Substitutions in a nanobody against a bacterial sulfotransferase domain-containing protein

Target sequence: MSFKDIISIHGVPRSGTTWLGQIIDSSPNVRYKYQPLFSYAFKNRICLDSTKNEILEFYSTLYNYSDDFLDQIKQKESGTYPIFTKKNDYPSFLVTKMVRYHYLIPHLIKVLENIKFIFIVRNPCGSLNSWKNAPREFNKDLWDFHEQWEFGQCRNNFRPEEYFGYHKWKEATKLFLEMEQSHAKNVLLIRYEDLVRNPLSITQDLYKFCGFELTNQTKEFIRKSTSIKQDDVYSVFKGKKNVNDWRGDLDEHIVSYVYEDLKNTDFERFL

Starting nanobody (VHH) sequence: EVQLVESGGGLVQAGGSLRLSCVASGITSSRYAMAWYRQPPGNERDWVATIGLISTAYADSVKGRFTVSRDNAKNTLYLQMNSLEPEDTATYYCWDSLNNIWGQGTLVTVSS

Modelled complex:
């Protein structure tokens, strides 16, 4: 094995997973792969029936494989994602970012006892509103958000690996909380809103959990991503982020249903 | 432990009606989606209907004929199936989104 440790970043779409992924990829000792189970090369490569040997072969192959999607080459070329030039020749950590396939987490942690997970959870109103305003992921010409916000049926097509919509947020978040409780050594759960408010402090905690050294490359990315603003909803360069930007933009009835539904539950910590 | 048990399947003539039930043992709530799926003989499992917090959704093939509902006091999900067609013949499964679990299924056979 060219690497020693596997870390997987999980969150539902529009929860800050890309920004978090770039914070992690800024470590010189990380090889970062974008959504491998959704990529052409590795689509559905592992499932709930996959053996330990199949899973190890998947990660070994992934570490040594490059393409435009896995490495986000087009986004790097366009400047919406950073290029990190300070990298070890053979990074010790393979890191994957996932907005899909969260249901595989219990199987992966059972089979690979030393795998680590970073979970990021955003206020569901924030994720829902961001999705409503993301044109590659929500087709305003054909879809009505009032019909789609609960199930995301037009985007998910009821595929179990897709996580758009309020109920998929609850499914994923319940799983993340369960894994945090049952596997505390393997799991770090953060709130998107905390990462926005205290990015350097949260990154220090993330890096300690992962076993990374914090370098100037990471500090500079955090500074640039929070001070430089591009007019692309898919850019990691968002300038000063506002965790409450969904207030007044997301339909007030949806906000009321979500807040009442989550009141007096373990999910309330994310509101 | 959460378990889902479907019932109400059987043989019915085309144009008839059936009501399926799915009783959950354990925690159920209107706070998460539950769904009905069906598996026709020799085919893959297809989505039928979903009930969520305030909304329902239906596959095009059953819209207007099937109605999903829930009784939280009884921890029971229902599927009212009207105007049944032979193409509705399948094993019907209940699914709980929050726990990602399935029932064992109930067979519906629609004769012509």
């Amino acid at each position: 094995m060219s690497f020693k440790d596997i870390i997987s970043i999980h969150g539902v779409p529009r929860s800050g997973t890309t920004w978090l992924g770039q914070i992690i990829d800024s470590s010189p000792n990380v090889r970062y792969k974008y959504q491998p189970l959704f990529s052409y090369a590795f689509k559905n490569r592992i499932c709930l029936d996959s053996t330990k040997n199949e899973i190890l072969e998947f990660y070994s192959t992934l570490y040594n494989y490059s393409d435009d999607f896995l490495d986000q080459i087009k986004q790097k070329e366009s400047g919406t994602y950073p290029i990190f030039t300070k990298k070890n020749d053979y990074p010790s950590f393979l890191v994957t970012k996932m907005v899909r396939y969260h249901y595989l987490i219990p199987h992966l942690i059972k089979v690979l006892e030393n795998i680590k997970f970073i979970f990021i959870v955003r206020n569901p109103c924030g994720s829902l509103n961001s999705w409503k305003n993301a044109p590659r992921e929500f087709n305003k010409d054909l879809w009505d958000f009032h019909e789609q916000w609960e199930f995301g049926q037009c985007r998910n097509n009821f595929r179990p690996e897709e996580y758009f919509g309020y109920h998929k947020w609850k499914e994923a978040t319940k799983l993340f909380l369960e894994m945090e409780q049952s596997h505390a050594k393997n799991v770090l759960l953060i709130r998107y809103e905390d990462l926005v408010r205290n990015p350097l402090s949260i990154t220090q905690d993330l890096y300690k959990f992962c076993g990374f050294e914090l370098t100037n490359q990471t500090k500079e990315f955090i500074r640039k991503s929070t001070s430089i603003k591009q007019d692309d909803v898919y850019s990691v360069f968002k300038g000063k982020k506002n965790v409450n930007d969904w207030r007044g933009d997301l339909d007030e009835h949806i906000v009321s249903y979500v807040y009442e539904d989550l009141k007096n539950t373990d999910f309330e910590r994310f509101l | 432990e959460v378990q889902l048990v479907e019932s109400g399947g059987g043989l019915v003539q085309a144009g008839g009606s059936l009501r399926l039930s799915c009783v959950a043992s354990g925690i159920t709530s209107s706070r998460y989606a539950m769904a009905w799926y069906r598996q026709p003989p020799g085919n893959e499992r297809d989505w039928v209907a979903t009930i969520g917090l305030i909304s329902t959704a239906y596959a095009d093939s059953v819209k207007g004929r099937f109605t999903v509902s829930r009784d939280n006091a009884k921890n029971t999900l229902y599927l009212q199936m009207n105007s049944l067609e032979p193409e509705d013949t399948a094993t019907y499964y209940c699914w709980d989104s929050l726990n990602n679990i399935w029932g064992q299924g109930t067979l519906v056979t629609v004769s012509s």

The site was a largely helical surface of the target, where the aromatic residues Trp149, Phe151, His167 and Tyr257 lay among the charged Glu150, Lys170, Glu171, Lys174 and Asp261. In the starting model, the nanobody's CDR1 lay against Lys170, Asp261, Phe151 and His167. Its CDR2 covered the stretch from Trp149 to Phe151, its CDR3 reached Lys174, and its framework residue Trp47 rested on the target's loop residue Phe158.

All structures and binding effects described here were predicted by computer, and none was measured. Residues are numbered sequentially along each chain, not by an antibody scheme. Each candidate was made from, and compared with, the best design up to that point, called the parent sequence.

Candidate 1. R31L and A33S in CDR1, A57G in CDR2 and L98F in CDR3 together lowered computed binding. In the parent sequence, nanobody Arg31 hydrogen-bonded to the target's Lys170 and Asp261, Ala33 lay against Phe151 and His167, Ala57 against Phe151, and Leu98 against Lys174. The candidate could not be placed reliably on the target. Losing a positive charge beside Asp261 or a methyl group beside Phe151 may have hurt, but the four effects could not be separated.

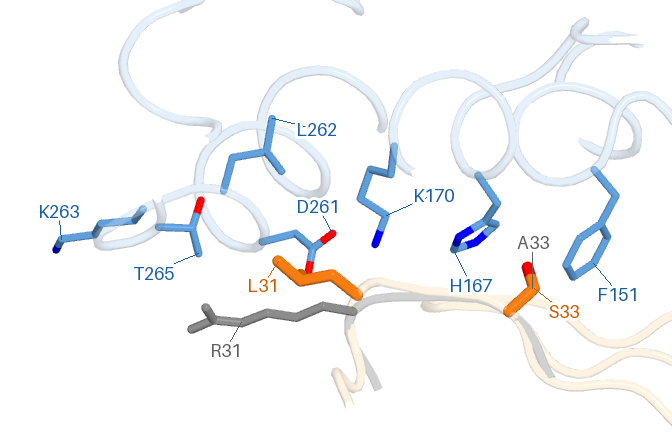
R31L and A33S laid onto the parent's pose near target Phe151, His167, Lys170 and Asp261, with old side chains in gray, new ones in orange and target residues in blue. In every panel, a dashed line is a polar contact in that particular model; the text counts only contacts that most of the models share.

Candidate 2. Computed binding went down with L53K in CDR2. Nanobody Leu53 had packed against the target's Asp261 while its backbone hydrogen-bonded to Glu150 and His167. Although lysine might seem a natural partner for these acids, no dependable binding geometry emerged. A charged group may have been costly to bury where leucine had fitted.

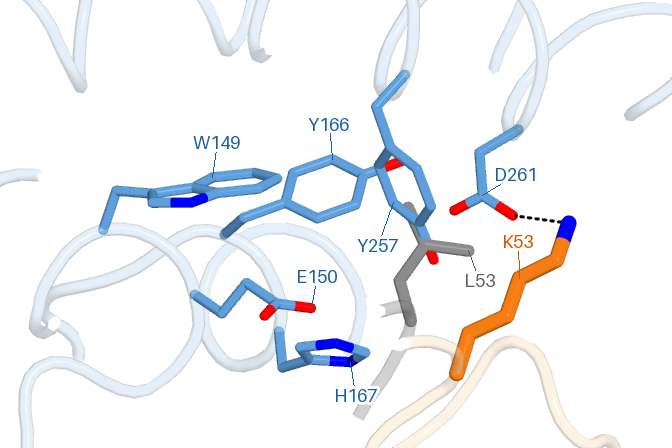
L53K near target Glu150, His167, Tyr257 and Asp261.

Candidate 3. G52D, also in CDR2, brought computed binding down. Nanobody Gly52 had only grazed the target's Glu150, Phe151 and His167, and the position of the aspartate variant was uncertain. The substitution probably added bulk where there was little room, along with a negative charge close to Glu150.

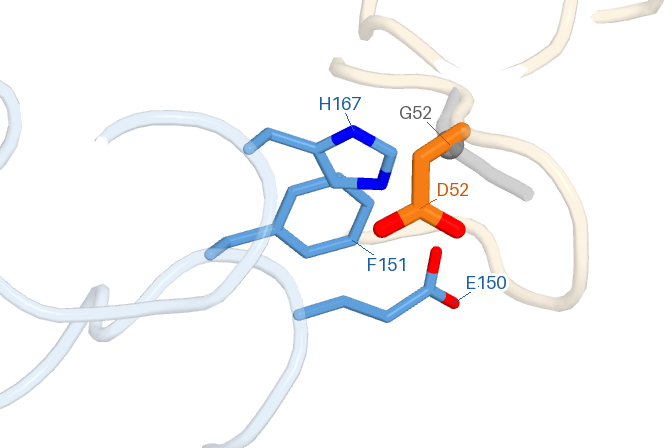
G52D laid onto the parent's pose beside target Glu150, Phe151 and His167.

Candidate 4. With S97R in CDR3, computed binding fell. Nanobody Ser97 had made only marginal contact with the target's Glu171. Arginine could in principle form a salt bridge there, but the model did not settle on a convincing complex, perhaps because the side chain was too long for the space. The starting sequence remained the parent.

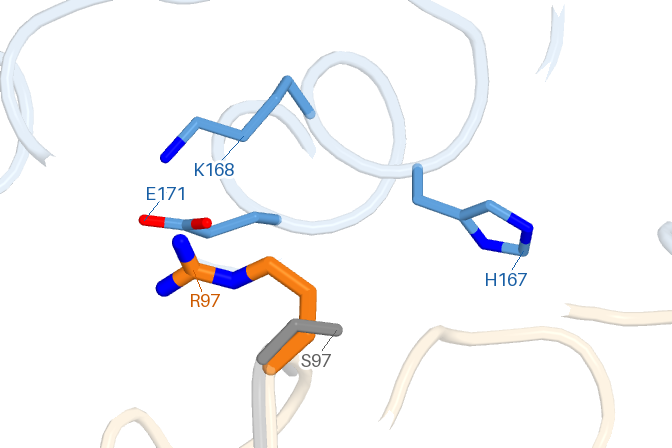
S97R laid onto the parent's pose near target His167, Lys168 and Glu171.

Candidate 5. S55M in CDR2 and L98F in CDR3 raised computed binding. Nanobody Met55 gave up the serine's side-chain hydrogen bond to the target's Glu150, kept the backbone one, and packed against Glu150 and Phe151. Phe98 lay on Lys174 as leucine had, and added a backbone hydrogen bond to it. Elsewhere, nanobody Tyr32 gained contact with Lys174, while Ala33 lost its backbone hydrogen bond to His167. Broader nonpolar contact plausibly explained the gain, though neither substitution was tested alone. Both entered the parent sequence.

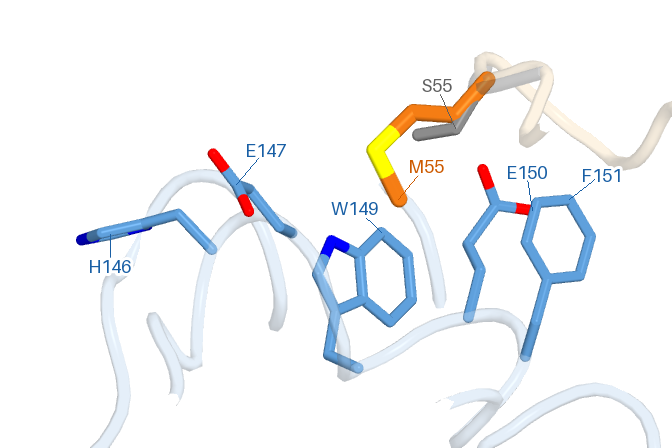
S55M beside target Glu147, Trp149, Glu150 and Phe151.

Candidate 6. Computed binding dropped sharply with G52S. The nanobody's glycine had lightly touched the target's Glu150 and Phe151, and with serine in its place the complex could not be modelled with confidence. Since even a small, neutral side chain was poorly tolerated, charge alone was unlikely to explain the aspartate result. The loop more probably needed glycine's small size or backbone freedom.

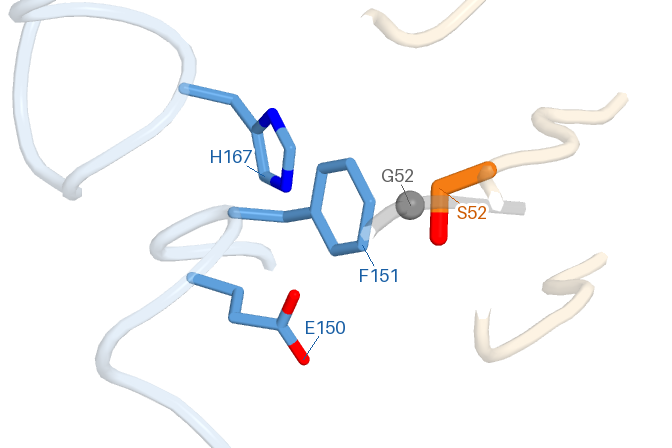
G52S beside target Glu150, Phe151 and His167.

Candidate 7. Y32F in CDR1, I54V and T56I in CDR2, and F98Y in CDR3 sent computed binding up. Each new residue kept its predecessor's contacts. Nanobody Phe32 packed against the target's Lys170, Lys174 and Phe267, and Val54 lay on Trp149 and Tyr257 with its backbone bonded to Glu150. Ile56 just brushed Phe151, and Tyr98 stayed on Lys174. Nanobody Trp95 gained contact with His167, while Leu53 lost its backbone hydrogen bond to that residue. These small shifts did not clearly account for the improvement. All four substitutions were carried forward.

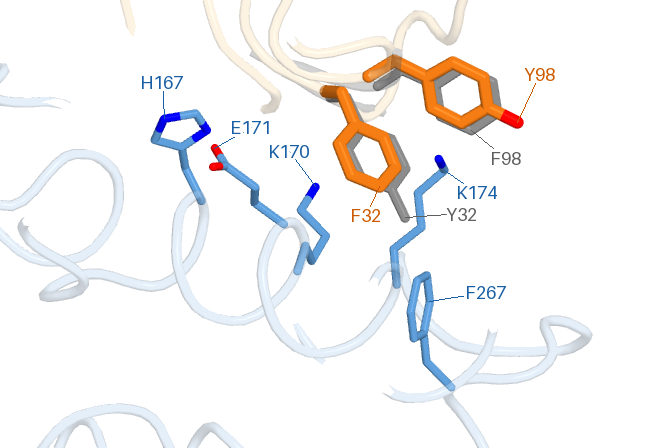
Y32F and F98Y near target Lys170, Glu171, Lys174 and Phe267.

Candidate 8. W95Y, at the base of CDR3, increased computed binding. The nanobody's tryptophan had packed against the target's His167, whereas the tyrosine hydrogen-bonded to Glu171. A phenolic hydroxyl is a good donor to a carboxylate, and satisfying this acid appeared to be worth more than the lost packing. Tyr95 joined the parent sequence.

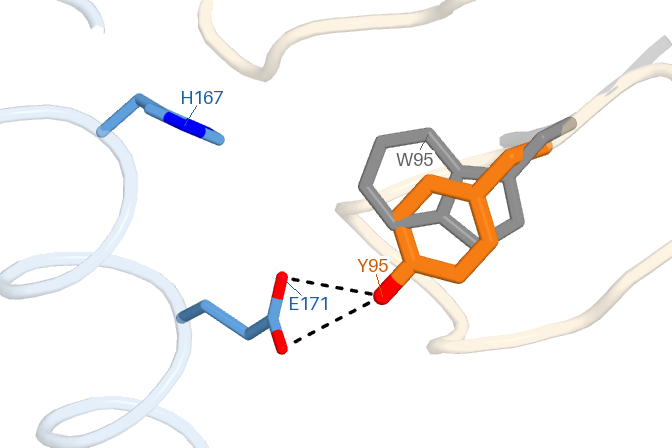
W95Y beside target His167 and Glu171.

Candidate 9. Computed binding rose with N100P in CDR3. Nanobody Asn100 and its replacement both packed against the target's Glu171, so the contacts offered no explanation. Proline restricts the backbone and may have steadied the loop in its bound shape. The substitution was kept.

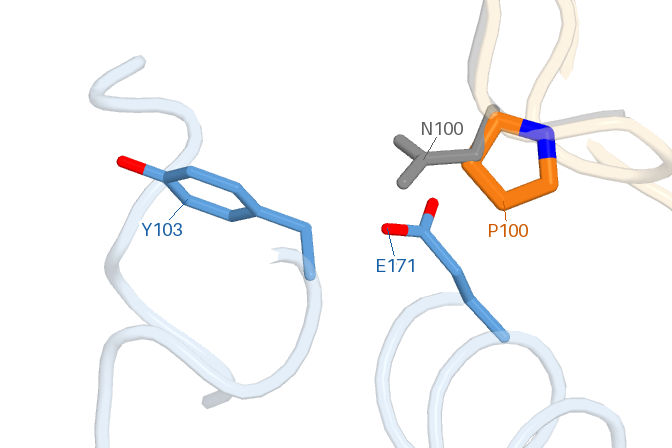
N100P with target Tyr103 and Glu171.

Candidate 10. T50F and M55I, both in CDR2, took computed binding far down. Nanobody Thr50 had rested on the target's Phe151, and Met55 by now stretched across Glu147, Trp149, Glu150 and Phe151. The candidate had no well-defined placement. A ring at position 50 may have crowded Phe151, or the shorter, branched isoleucine may have lacked methionine's reach, and either could have been enough.

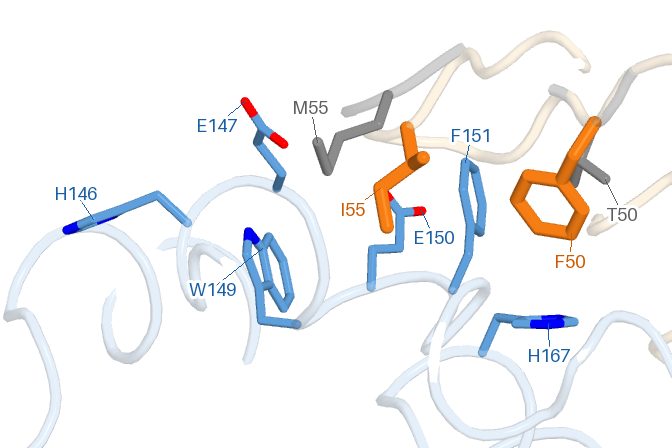
M55I and T50F laid onto the parent's pose near target Glu147, Trp149, Glu150 and Phe151.

Candidate 11. A large fall in computed binding followed F32V in CDR1 and L53I in CDR2. Nanobody Phe32 had spanned the target's Lys170, Lys174 and Phe267, while Leu53 had packed on Asp261 and bonded to Glu150 through its backbone. The new contacts could not be read reliably. Valine was probably too short to replace the ring, and isoleucine's branching next to the backbone may have disturbed CDR2, but the blame could not be divided.

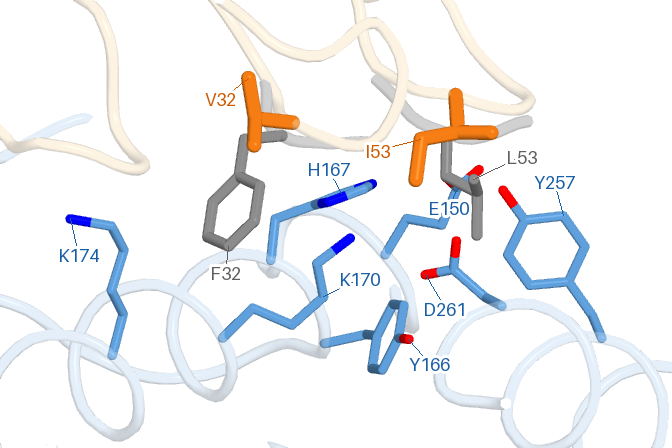
L53I and F32V near target Glu150, Lys170, Lys174 and Asp261.

Candidate 12. I51F in CDR2 reduced computed binding steeply. Nanobody residue 51 made only faint contact with the target's Phe151 before and after, and the one loss was the packing of Pro100 against Glu171. That hardly explained so large a drop. This position usually points into the nanobody's own core, where a ring might have distorted the support for the loops.

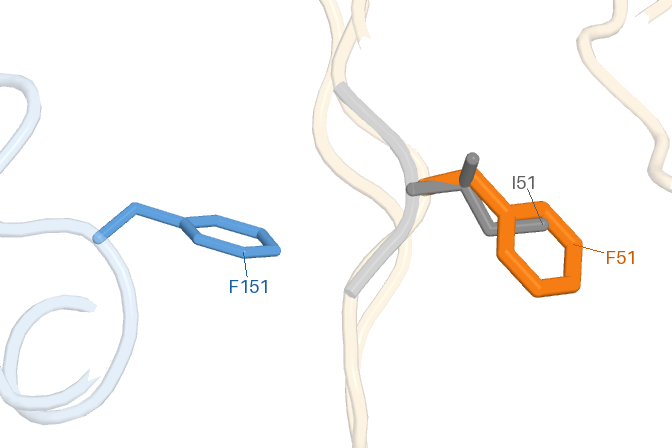
I51F beside target Phe151.

Candidate 13. Computed binding went far down with V54P in CDR2. Nanobody Pro54 packed against the target's Glu150 and Tyr257, but lost valine's contact with Trp149 and its backbone hydrogen bond to Glu150. Neighboring Leu53 traded its own backbone bond to Glu150 for one to Tyr257 and left Asp261, and Met55 came off Trp149. Proline has no backbone NH to donate, so the substitution probably undid the loop's grip on the glutamate and shifted the residues on either side.

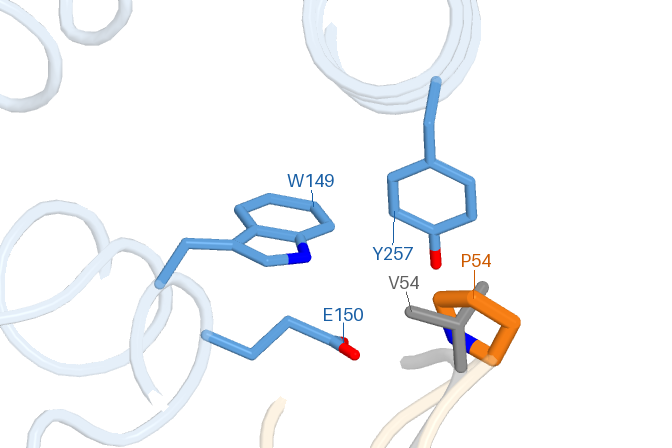
V54P beside target Trp149, Glu150 and Tyr257.

Candidate 14. F32V in CDR1 combined with G52M in CDR2 lowered computed binding greatly. The candidate lacked the nanobody ring that had covered the target's Lys170, Lys174 and Phe267, and carried a long side chain where glycine had skimmed Glu150 and Phe151. No trustworthy complex resulted. This agreed with the other replacements of Gly52, and it left the separate cost of F32V unknown.

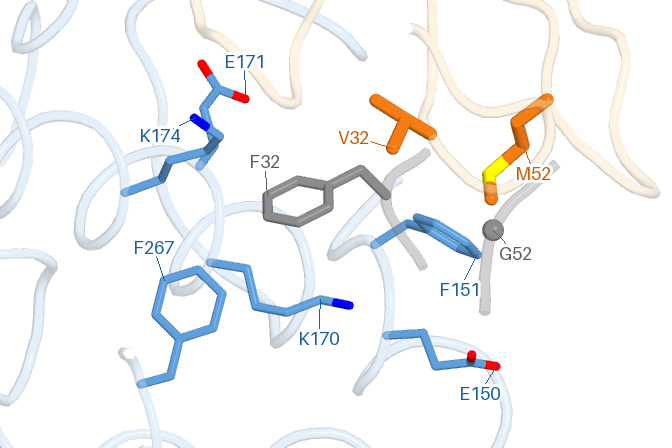
F32V and G52M near target Glu150, Phe151, Lys170, Lys174 and Phe267.

Candidate 15. Y98F in CDR3 left computed binding essentially unchanged. Nanobody Phe98 packed against the target's Lys174 and made the same backbone hydrogen bond as tyrosine. The hydroxyl therefore seemed dispensable, which suggested that F98Y had contributed little to candidate 7. The parent sequence kept Tyr98.

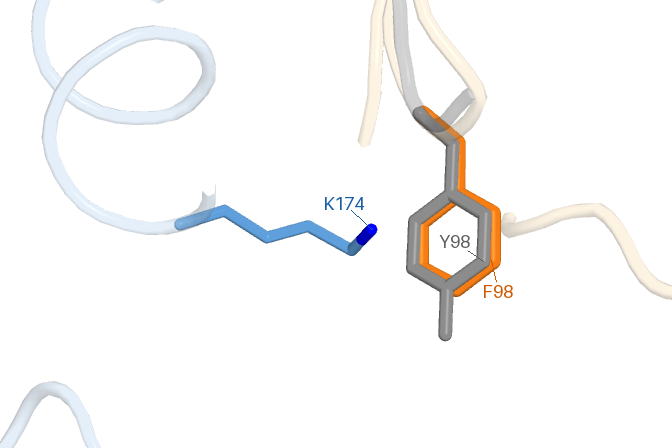
Y98F beside target Lys174.

The best design was candidate 9, which differed from the start by Y32F, I54V, S55M, T56I, W95Y, L98Y and N100P.

Final nanobody sequence: EVQLVESGGGLVQAGGSLRLSCVASGITSSRFAMAWYRQPPGNERDWVATIGLVMIAYADSVKGRFTVSRDNAKNTLYLQMNSLEPEDTATYYCYDSYNPIWGQGTLVTVSS

Its computed binding was far above that of the starting design, and its interface was predicted with confidence. In this model, nanobody Arg31 formed a salt bridge with the target's Asp261, and Ser97 joined Tyr95 in hydrogen-bonding to Glu171. The framework also took part, with Tyr37 and Trp47 against the target's Phe158 and Glu44 in a salt bridge with Arg159.

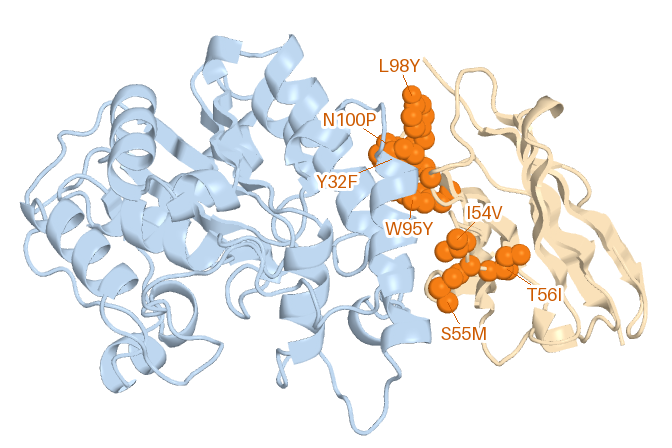
The whole final complex, with the target in pale blue, the nanobody in pale orange and the side chains that differ from the start as orange spheres.

For this target, the predictions favored a CDR2 whose backbone at positions 53 to 55 hydrogen-bonded to the target's Glu150. That loop fared best with glycine at 52, leucine at 53, a small branched nonpolar residue at 54 against Trp149 and Tyr257, and a long, flexible nonpolar one at 55 reaching Phe151. In CDR3, the predictions favored tyrosine at 95 and the small serine at 97 facing Glu171, either tyrosine or phenylalanine at 98 against Lys174, and proline at 100. In CDR1, the best designs kept arginine at 31 for Asp261 and an aromatic ring at 32 across Lys170, Lys174 and Phe267, although neither position was varied alone.

The predictions argued against replacing Gly52, or placing proline at 54 or phenylalanine at 51. The pairs T50F with M55I and F32V with L53I were also disfavored. So were lysine at 53 and arginine at 97, despite the acids nearby. The charged residues of this site were more often met successfully by backbone groups, hydroxyls and close packing than by added opposite charges.